Designing a minibinder for a YbjN domain protein

This site on a YbjN domain-containing protein from Bacteroidota poses a mixed chemical problem. One helix exposes a greasy phenylalanine and valine, with small polar groups at one end and charges at the other. A binder has to cover the greasy middle while compensating the polar groups for any water it displaces.

Target sequence: MKSLRLLSTLIAVVLGISSYDANAQNWSESRLQEMYLGYLEDQGIEGWIDSDGDVQFTYNDRNYFVEVNEDDNEFFRVVLFNIWPIESQSEAVQVAFAVDEVNRQAKVAKAYTQNDNVWIACELFVGHPEDFKPVFDRCLTAIDAAIDTFVAEM

Starting binder, 63 residues: MTLAELIFATLNGYTNKKELVEQVIEFLAENGIESGISDEMTDEELRKKLKALFVEYAERQDQ

Co-folded model of the target and the binder:
């Protein structure tokens, strides 16, 4: 029966096409790194890959990294790191109160301590690895506002 | 109670203000610091005063 064989052939082609279309997002570390570096270059920002595989950059005299997450392509994180070295117990107390005040006020940015220092991150879930681009500048603005709150509480 | 536990209680909320104030008074008195706090202070006044007191305590330890 010729029409039945044609139908079977069409079904196999459609399933093959659907198999291609069903490929999950699976960006490798190197593809993510190249995309982040390319985006930063498009913004006029020189980035580089650090020893952890993250993409670092300097902007307005501040050091950031974009976390490279090959295991979760739907997560975006930009971090301003090492903004305030903690060198005494009294400074640690002041930092604890200042970090708390940032986190009480900030919408998206969060402050925390790590490695005897203060860090501020902006973290988002995204549908695709490139979906941070429309809000990247707003992430940096949120981090700037968090810095201002932090310093005012110190 | 430790300094860290008292800071945690101050920042993350307390179920009993009078109990927190009593614990802080005792902690600071054992370390030679007069607190001047009471449970009649507003939460905002108490938080601000506790920050200053905990910094003072920590400054003494830093010497």
């Amino acid at each position: 029966m010729k029409s039945l064989r044609l139908l079977s052939t069409l079904i196999a082609v459609v399933l093959g096409i659907s198999s291609y279309d069903a490929n999950a997002q699976n960006w490798s570390e190197s593809r993510l790194q190249e995309m982040y570096l390319g985006y930063l270059e498009d913004q006029g920002i020189e980035g580089w890959i650090d020893s952890d595989g993250d993409v670092q950059f300097t902007y307005n005299d501040r050091n950031y990294f974009v976390e490279v997450n090959e295991d979760d392509n739907e997560f975006f994180r930009v971090v301003l790191f090492n903004i305030w070295p903690i060198e005494s117990q009294s400074e640690a107390v002041q930092v604890a109160f200042a970090v708390d005040e940032v986190n009480r006020q900030a919408k998206v940015a969060k402050a925390y301590t790590q490695n005897d220092n203060v860090w501020i991150a902006c973290e988002l879930f995204v549908g695709h690895p490139e979906d941070f681009k429309p809000v990247f500048d707003r992430c940096l603005t949120a981090i700037d506002a968090a810095i201002d709150t932090f310093v005012a509480e110190m | 109670m430790t300094l860290a536990e008292l800071i945690f209680a101050t920042l993350n909320g307390y179920t009993n203000k009078k109990e927190l104030v009593e614990q802080v008074i005792e902690f600071l008195a054992e370390n030679g610091i007069e607190s001047g706090i009471s449970d009649e202070m507003t939460d905002e006044e108490l938080r601000k005063k506790l920050k200053a007191l905990f910094v003072e305590y920590a400054e003494r330890q830093d010497q």

The binder meets the site with its first and third helices. All structures and outcomes here are computed predictions, with no experimental measurements behind them. Each design makes swaps in the current lead, the best binder so far.

1. Problem: In helix 3, binder A58 rests against target Q89 and S90, while Y57 has no steady contact. Will Y57R and A58R let the binder engage the target more strongly? Solution: No, far less strongly in the prediction. No reliable bound arrangement emerges. Arginine may be too large for the alanine's space, though either swap could be responsible.

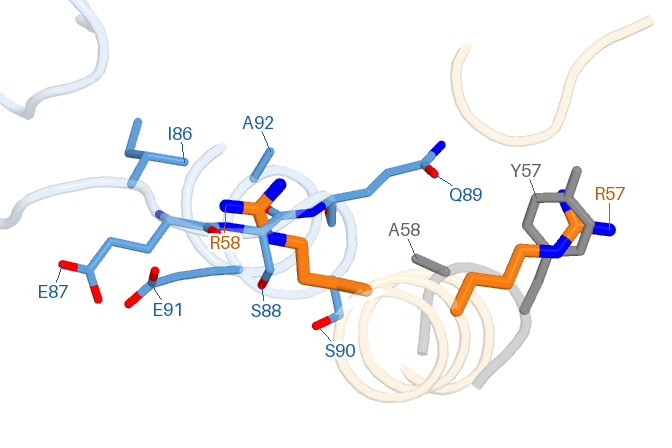
A58R and Y57R, laid onto the starting pose near target residues I86 to A92, with old side chains gray, new ones orange and target residues blue. Only one of the repeated predictions is pictured each time, with dashes for its possible hydrogen bonds; the text goes by what most predictions agree on, which may be fewer bonds.

2. Problem: Binder L11, in helix 1, touches target A96, F97 and D100, and A58 meets Q89 and S90. Is the L11F, A58T variant better, worse or the same as the current lead? Solution: Far worse, as predicted. Its placement is uncertain. Branched threonine may fit poorly at 58, but the two effects cannot be separated.

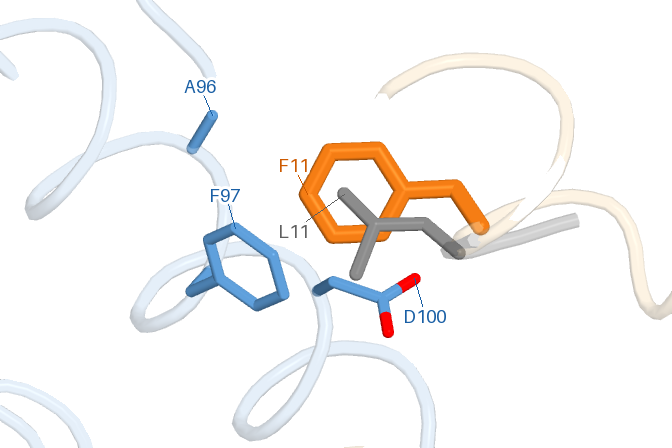
L11F beside target A96, F97 and D100.

3. Problem: Near the binder's tail, E59 touches target S90, and D62 hydrogen-bonds to S88, S90 and the backbone of Q89 and S90. Does the E59L, D62E variant lose affinity? Solution: Yes, much predicted affinity is lost. There is no dependable complex to inspect, but greasy leucine may suit this polar end poorly.

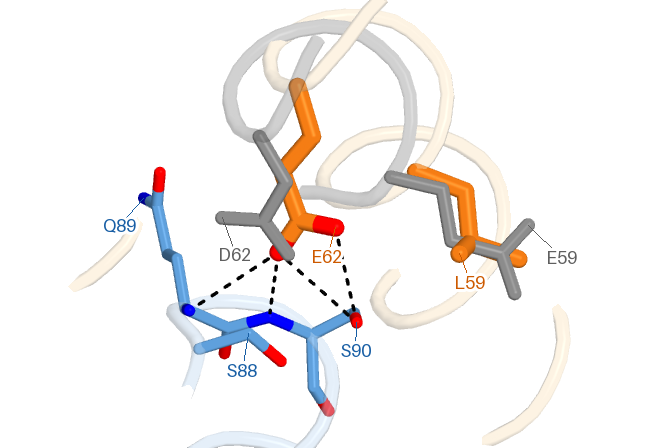
D62E and E59L near target S88, Q89 and S90.

4. Problem: Binder R47, in helix 3, forms salt bridges with target D100 and E101, while L11 covers A96, F97 and D100. Weaker or stronger: the binder with L11M and R47H? Solution: Predicted to be far weaker, with no settled placement. Histidine, shorter and mostly neutral, probably cannot replace arginine's charge pairing.

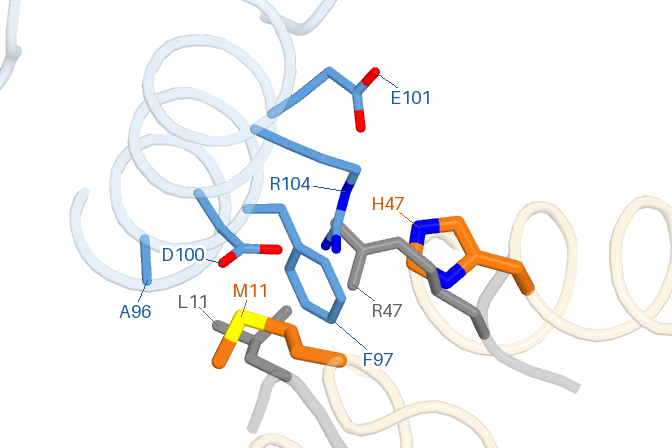
L11M and R47H with target A96, F97, D100, E101 and R104.

5. Problem: L11E and R47Q change the same two binder residues, both in contact with target D100. Is this variant a stronger binder? Solution: No, it is computed to be much weaker and lacks a convincing pose. Adding an acid while removing a positive charge plausibly causes repulsion from the target's acids.

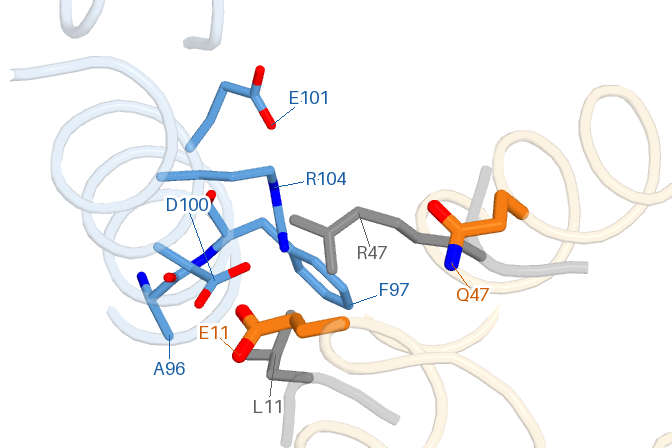
L11E and R47Q with target A96, F97, D100, E101 and R104.

6. Problem: In helix 3, binder F54 lies against target F97, and E59 against S90. Will F54Q and E59A let the binder engage more strongly? Solution: No, predicted binding is far weaker. The design finds no clear seat, perhaps because polar glutamine covers the target's ring less well than phenylalanine does.

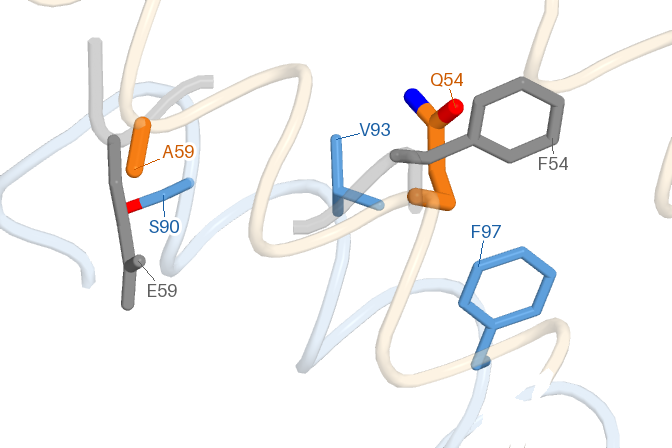
F54Q and E59A near target S90, V93 and F97.

7. Problem: Binder L11 and F54 both touch target F97, and R47 pairs with D100 and E101. Is the L11F, R47N, F54G variant better, worse or the same for binding? Solution: Far worse in the prediction, with no trustworthy contacts. Asparagine lacks the charge, and glycine removes a ring and tends to loosen helices, so several causes are plausible.

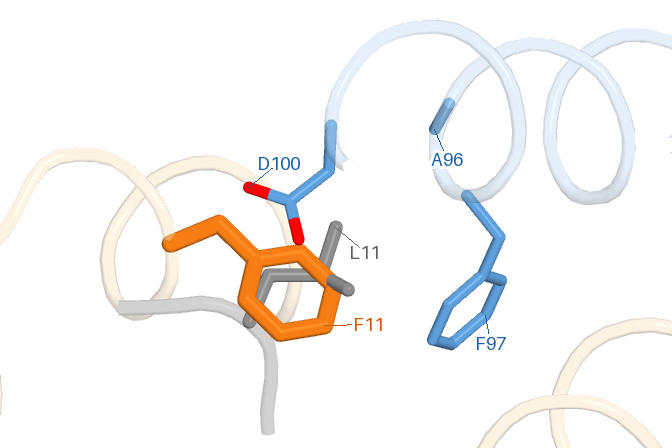
L11F alongside target A96, F97 and D100.

8. Problem: Binder T10, in helix 1, joins F54 against target F97, while A58 sits by Q89 and S90. Does the T10A, F54M, A58L variant lose affinity? Solution: Yes, predicted affinity falls sharply. The complex is unresolved. Thinner cover over F97 and crowding at binder position 58 could both contribute.

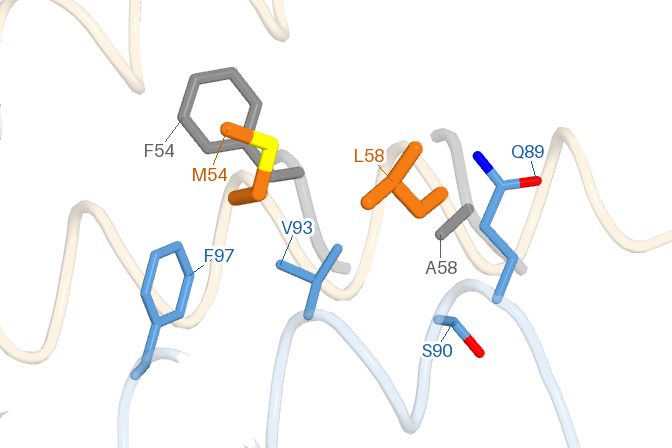
A58L and F54M near target Q89, S90, V93 and F97.

9. Problem: Binder L20, in helix 2, makes no steady target contact, while D62 hydrogen-bonds around target S88 to S90. Weaker or stronger: the binder with L20F and D62E? Solution: Predicted to be stronger, so this becomes the current lead. E62 bonds to target S90 and the Q89 and S90 backbone but leaves S88. An acid suits the free backbone NH groups at a helix's start. F20 stays off the target, and binder E44 gains a salt bridge to target R104. These contacts do not reveal which swap helps, though E59L now looks the likelier culprit in design 3.

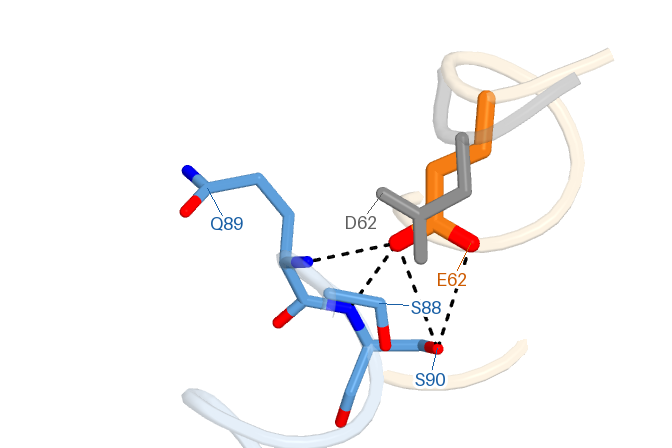
D62E beside target S88, Q89 and S90.

10. Problem: Binder L11 now touches target F97 and D100, E59 grazes S90, and R47 bridges D100 and E101 while leaning on F97 and R104. Is the L11F, R47I, E59L variant a stronger binder? Solution: No, it is modelled as far weaker and cannot be placed reliably. Isoleucine's inability to form salt bridges is one likely cost.

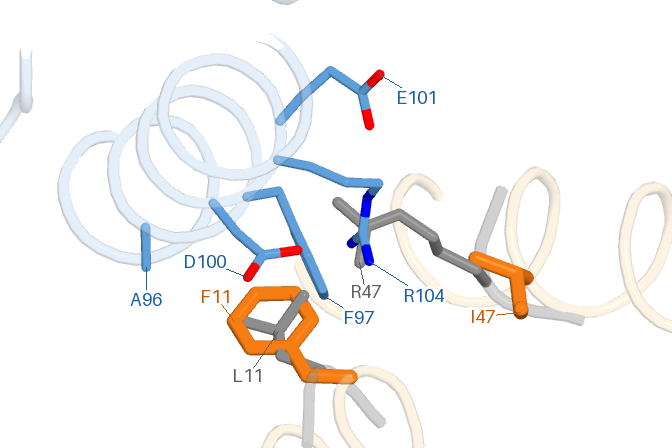
L11F and R47I with target A96, F97, D100, E101 and R104.

11. Problem: Binder R47 and F54 both contact target F97, and the arginine also pairs with D100 and E101. Will R47H and F54A let the binder engage more strongly? Solution: No, far less strongly, by prediction. No firm pose appears, probably because charge pairing and aromatic cover are removed together.

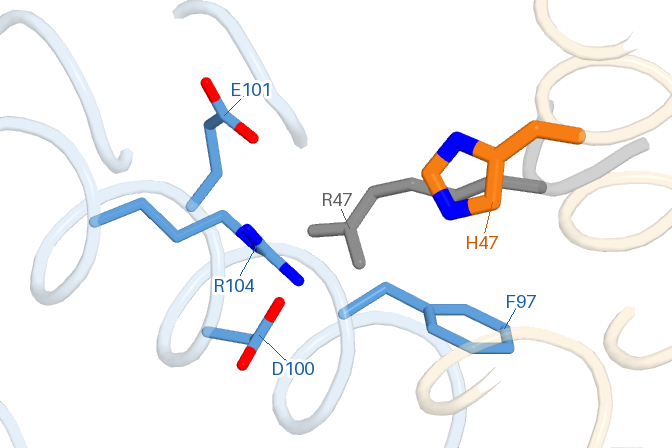
R47H near target F97, D100, E101 and R104.

12. Problem: Binder L11 meets target F97 and D100, while V55, in helix 3, meets V93 and Q94. Is the L11F, V55I variant better, worse or the same as the current lead? Solution: Better in the prediction, and both swaps carry forward. F11 reaches target A96 as well as F97 and D100, and I55 keeps valine's partners, though binder R47 slips off F97. The larger side chains may fill the greasy middle more fully. The earlier losses with L11F therefore probably owe more to its companion swaps.

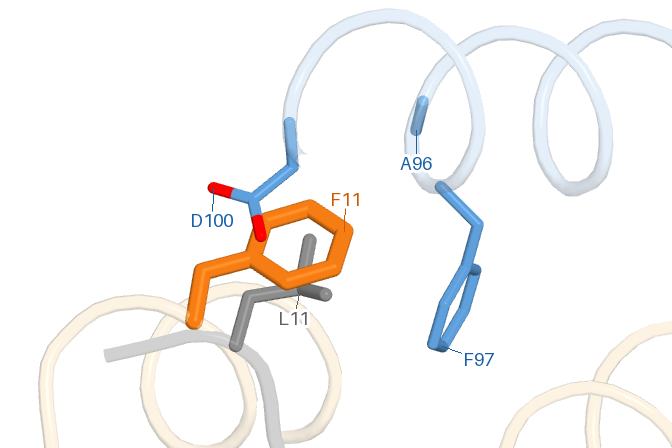
L11F with target A96, F97 and D100.

13. Problem: Along helix 3, binder E44 pairs with target R104, E59 brushes S90, and E62 hydrogen-bonds to Q89 and S90. Does the E44V, E59S, E62A variant lose affinity? Solution: Yes, the predicted loss is large. S59 still brushes S90, but V44 and A62 have no steady contacts, and binder R47 shifts its packing from R104 to F97. Losing polar anchors at both ends is the likely cause.

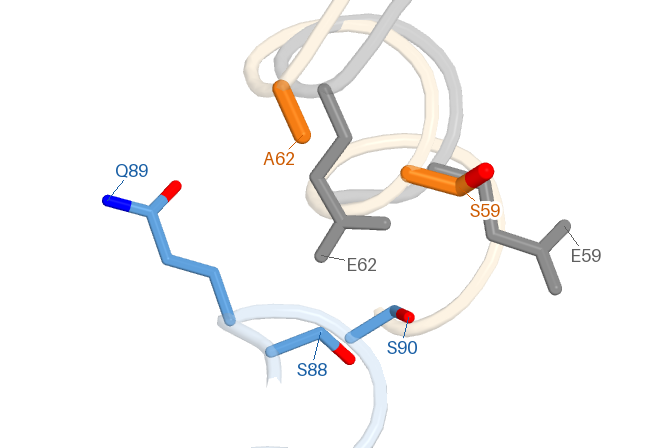
E62A and E59S near target S88, Q89 and S90.

14. Problem: In helix 1, binder T10 touches target F97, while A4 and F8 have no steady target partners. Weaker or stronger: the binder with A4E, F8R and T10V? Solution: Computed to be stronger, and all three join the current lead. V10 still touches F97, and trading a hydroxyl for a methyl may suit that ring. E4 and R8 stay off the target but, one turn apart, could steady the helix by pairing. No single swap can take the credit.

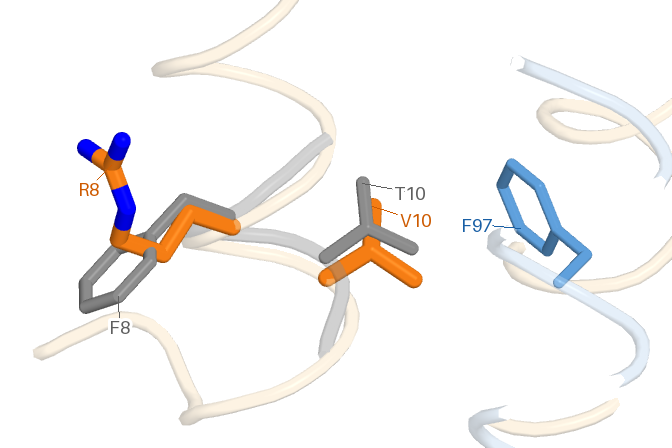
T10V and F8R shown with target F97.

15. Problem: Binder F11 covers target A96, F97 and D100, and F54 also meets F97. Is the F11Y, F54M variant a stronger binder? Solution: No, it is predicted to be much weaker, with an uncertain pose. Tyrosine's hydroxyl may be costly to bury, or flexible methionine may be a poor substitute for a flat ring.

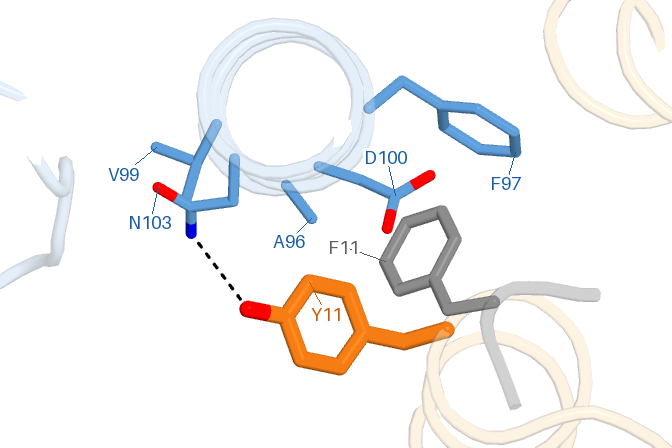
F11Y near target A96, F97, V99, D100 and N103.

16. Problem: Binder L50, in helix 3, only just reaches target F97, while E62 bonds to S90 and the Q89 and S90 backbone. Will L50Y and E62H let the binder engage more strongly? Solution: No, less strongly in the model. Y50 settles against F97 and binder E59 against S90, but H62 touches and hydrogen-bonds to Q89 alone. The added packing apparently fails to repay the loss of the acid's bonds.

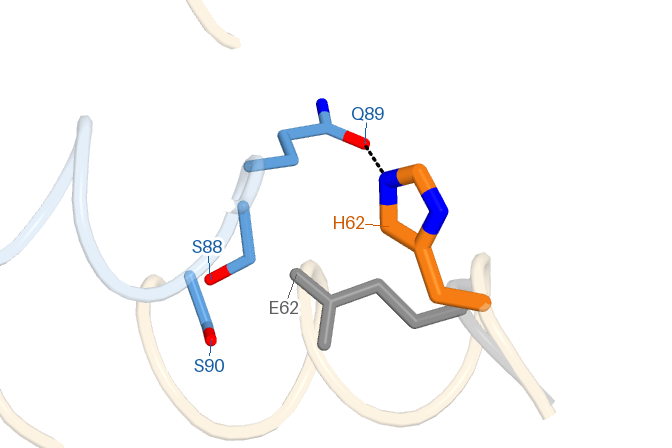
E62H beside target S88, Q89 and S90.

17. Problem: Binder E44 pairs with target R104, R47 pairs with D100 and E101, and A58 rests on Q89 and S90. Is the E44D, R47W, A58V variant better, worse or the same for binding? Solution: Predicted to be far worse. The shorter D44 loses R104, and W47 lies against F97, E101 and E153 without salt bridges. V58 keeps alanine's partners, but binder E62 loses packing and a hydrogen bond with S90. The missing charge pairs probably explain much of the drop.

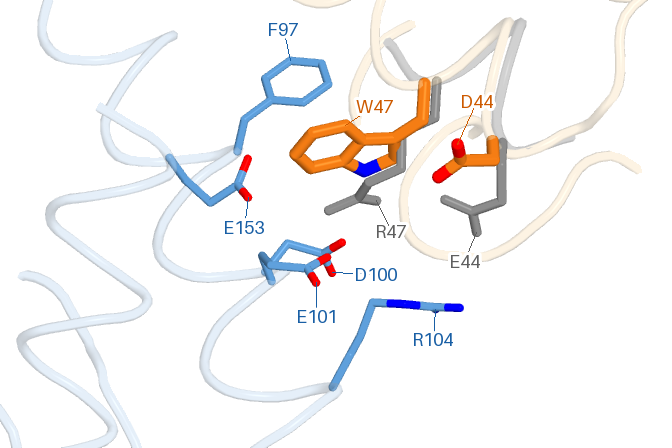
R47W and E44D with target F97, D100, E101, R104 and E153.

The best overall is design 14, which carries A4E, F8R, T10V, L11F, L20F, V55I and D62E. It is predicted to bind far better than the start, with a confidently modelled interface.

Final sequence: MTLEELIRAVFNGYTNKKEFVEQVIEFLAENGIESGISDEMTDEELRKKLKALFIEYAERQEQ

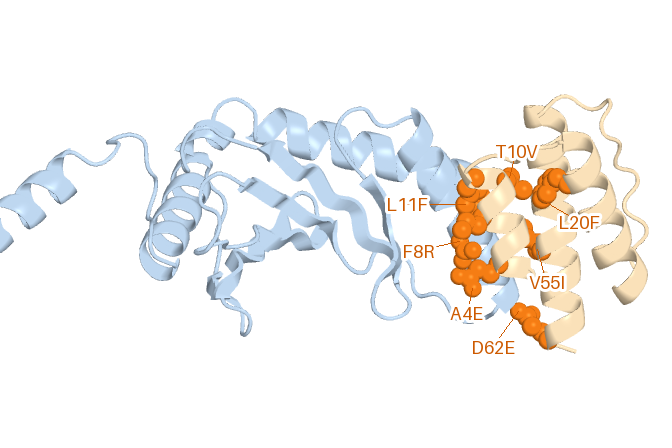
The whole final complex, with the target pale blue, the binder pale orange and side chains that differ from the start as orange spheres.

So what does this target want? The predictions favor a hydrophobic cradle around target F97 and V93, built from binder I7, V10, F11, F54 and I55. At the charged end, they favor long, complementary side chains: binder R47 for target D100 and E101, and binder E44 for target R104. Binder K51, never varied, touches target F97 and pairs with E153. At the polar end, they favor a small alanine at binder position 58 and an acid at 62 to hydrogen-bond with target Q89 and S90.

Because the swaps always come in groups, the warnings are inferences. The predictions favor avoiding an uncharged residue at binder position 47, loss of the ring at 54, extra bulk at 58, polar groups at 11 and removal of the acids at 44, 59 or 62. They lean toward modestly enlarging the greasy center while keeping the polar anchors at both ends.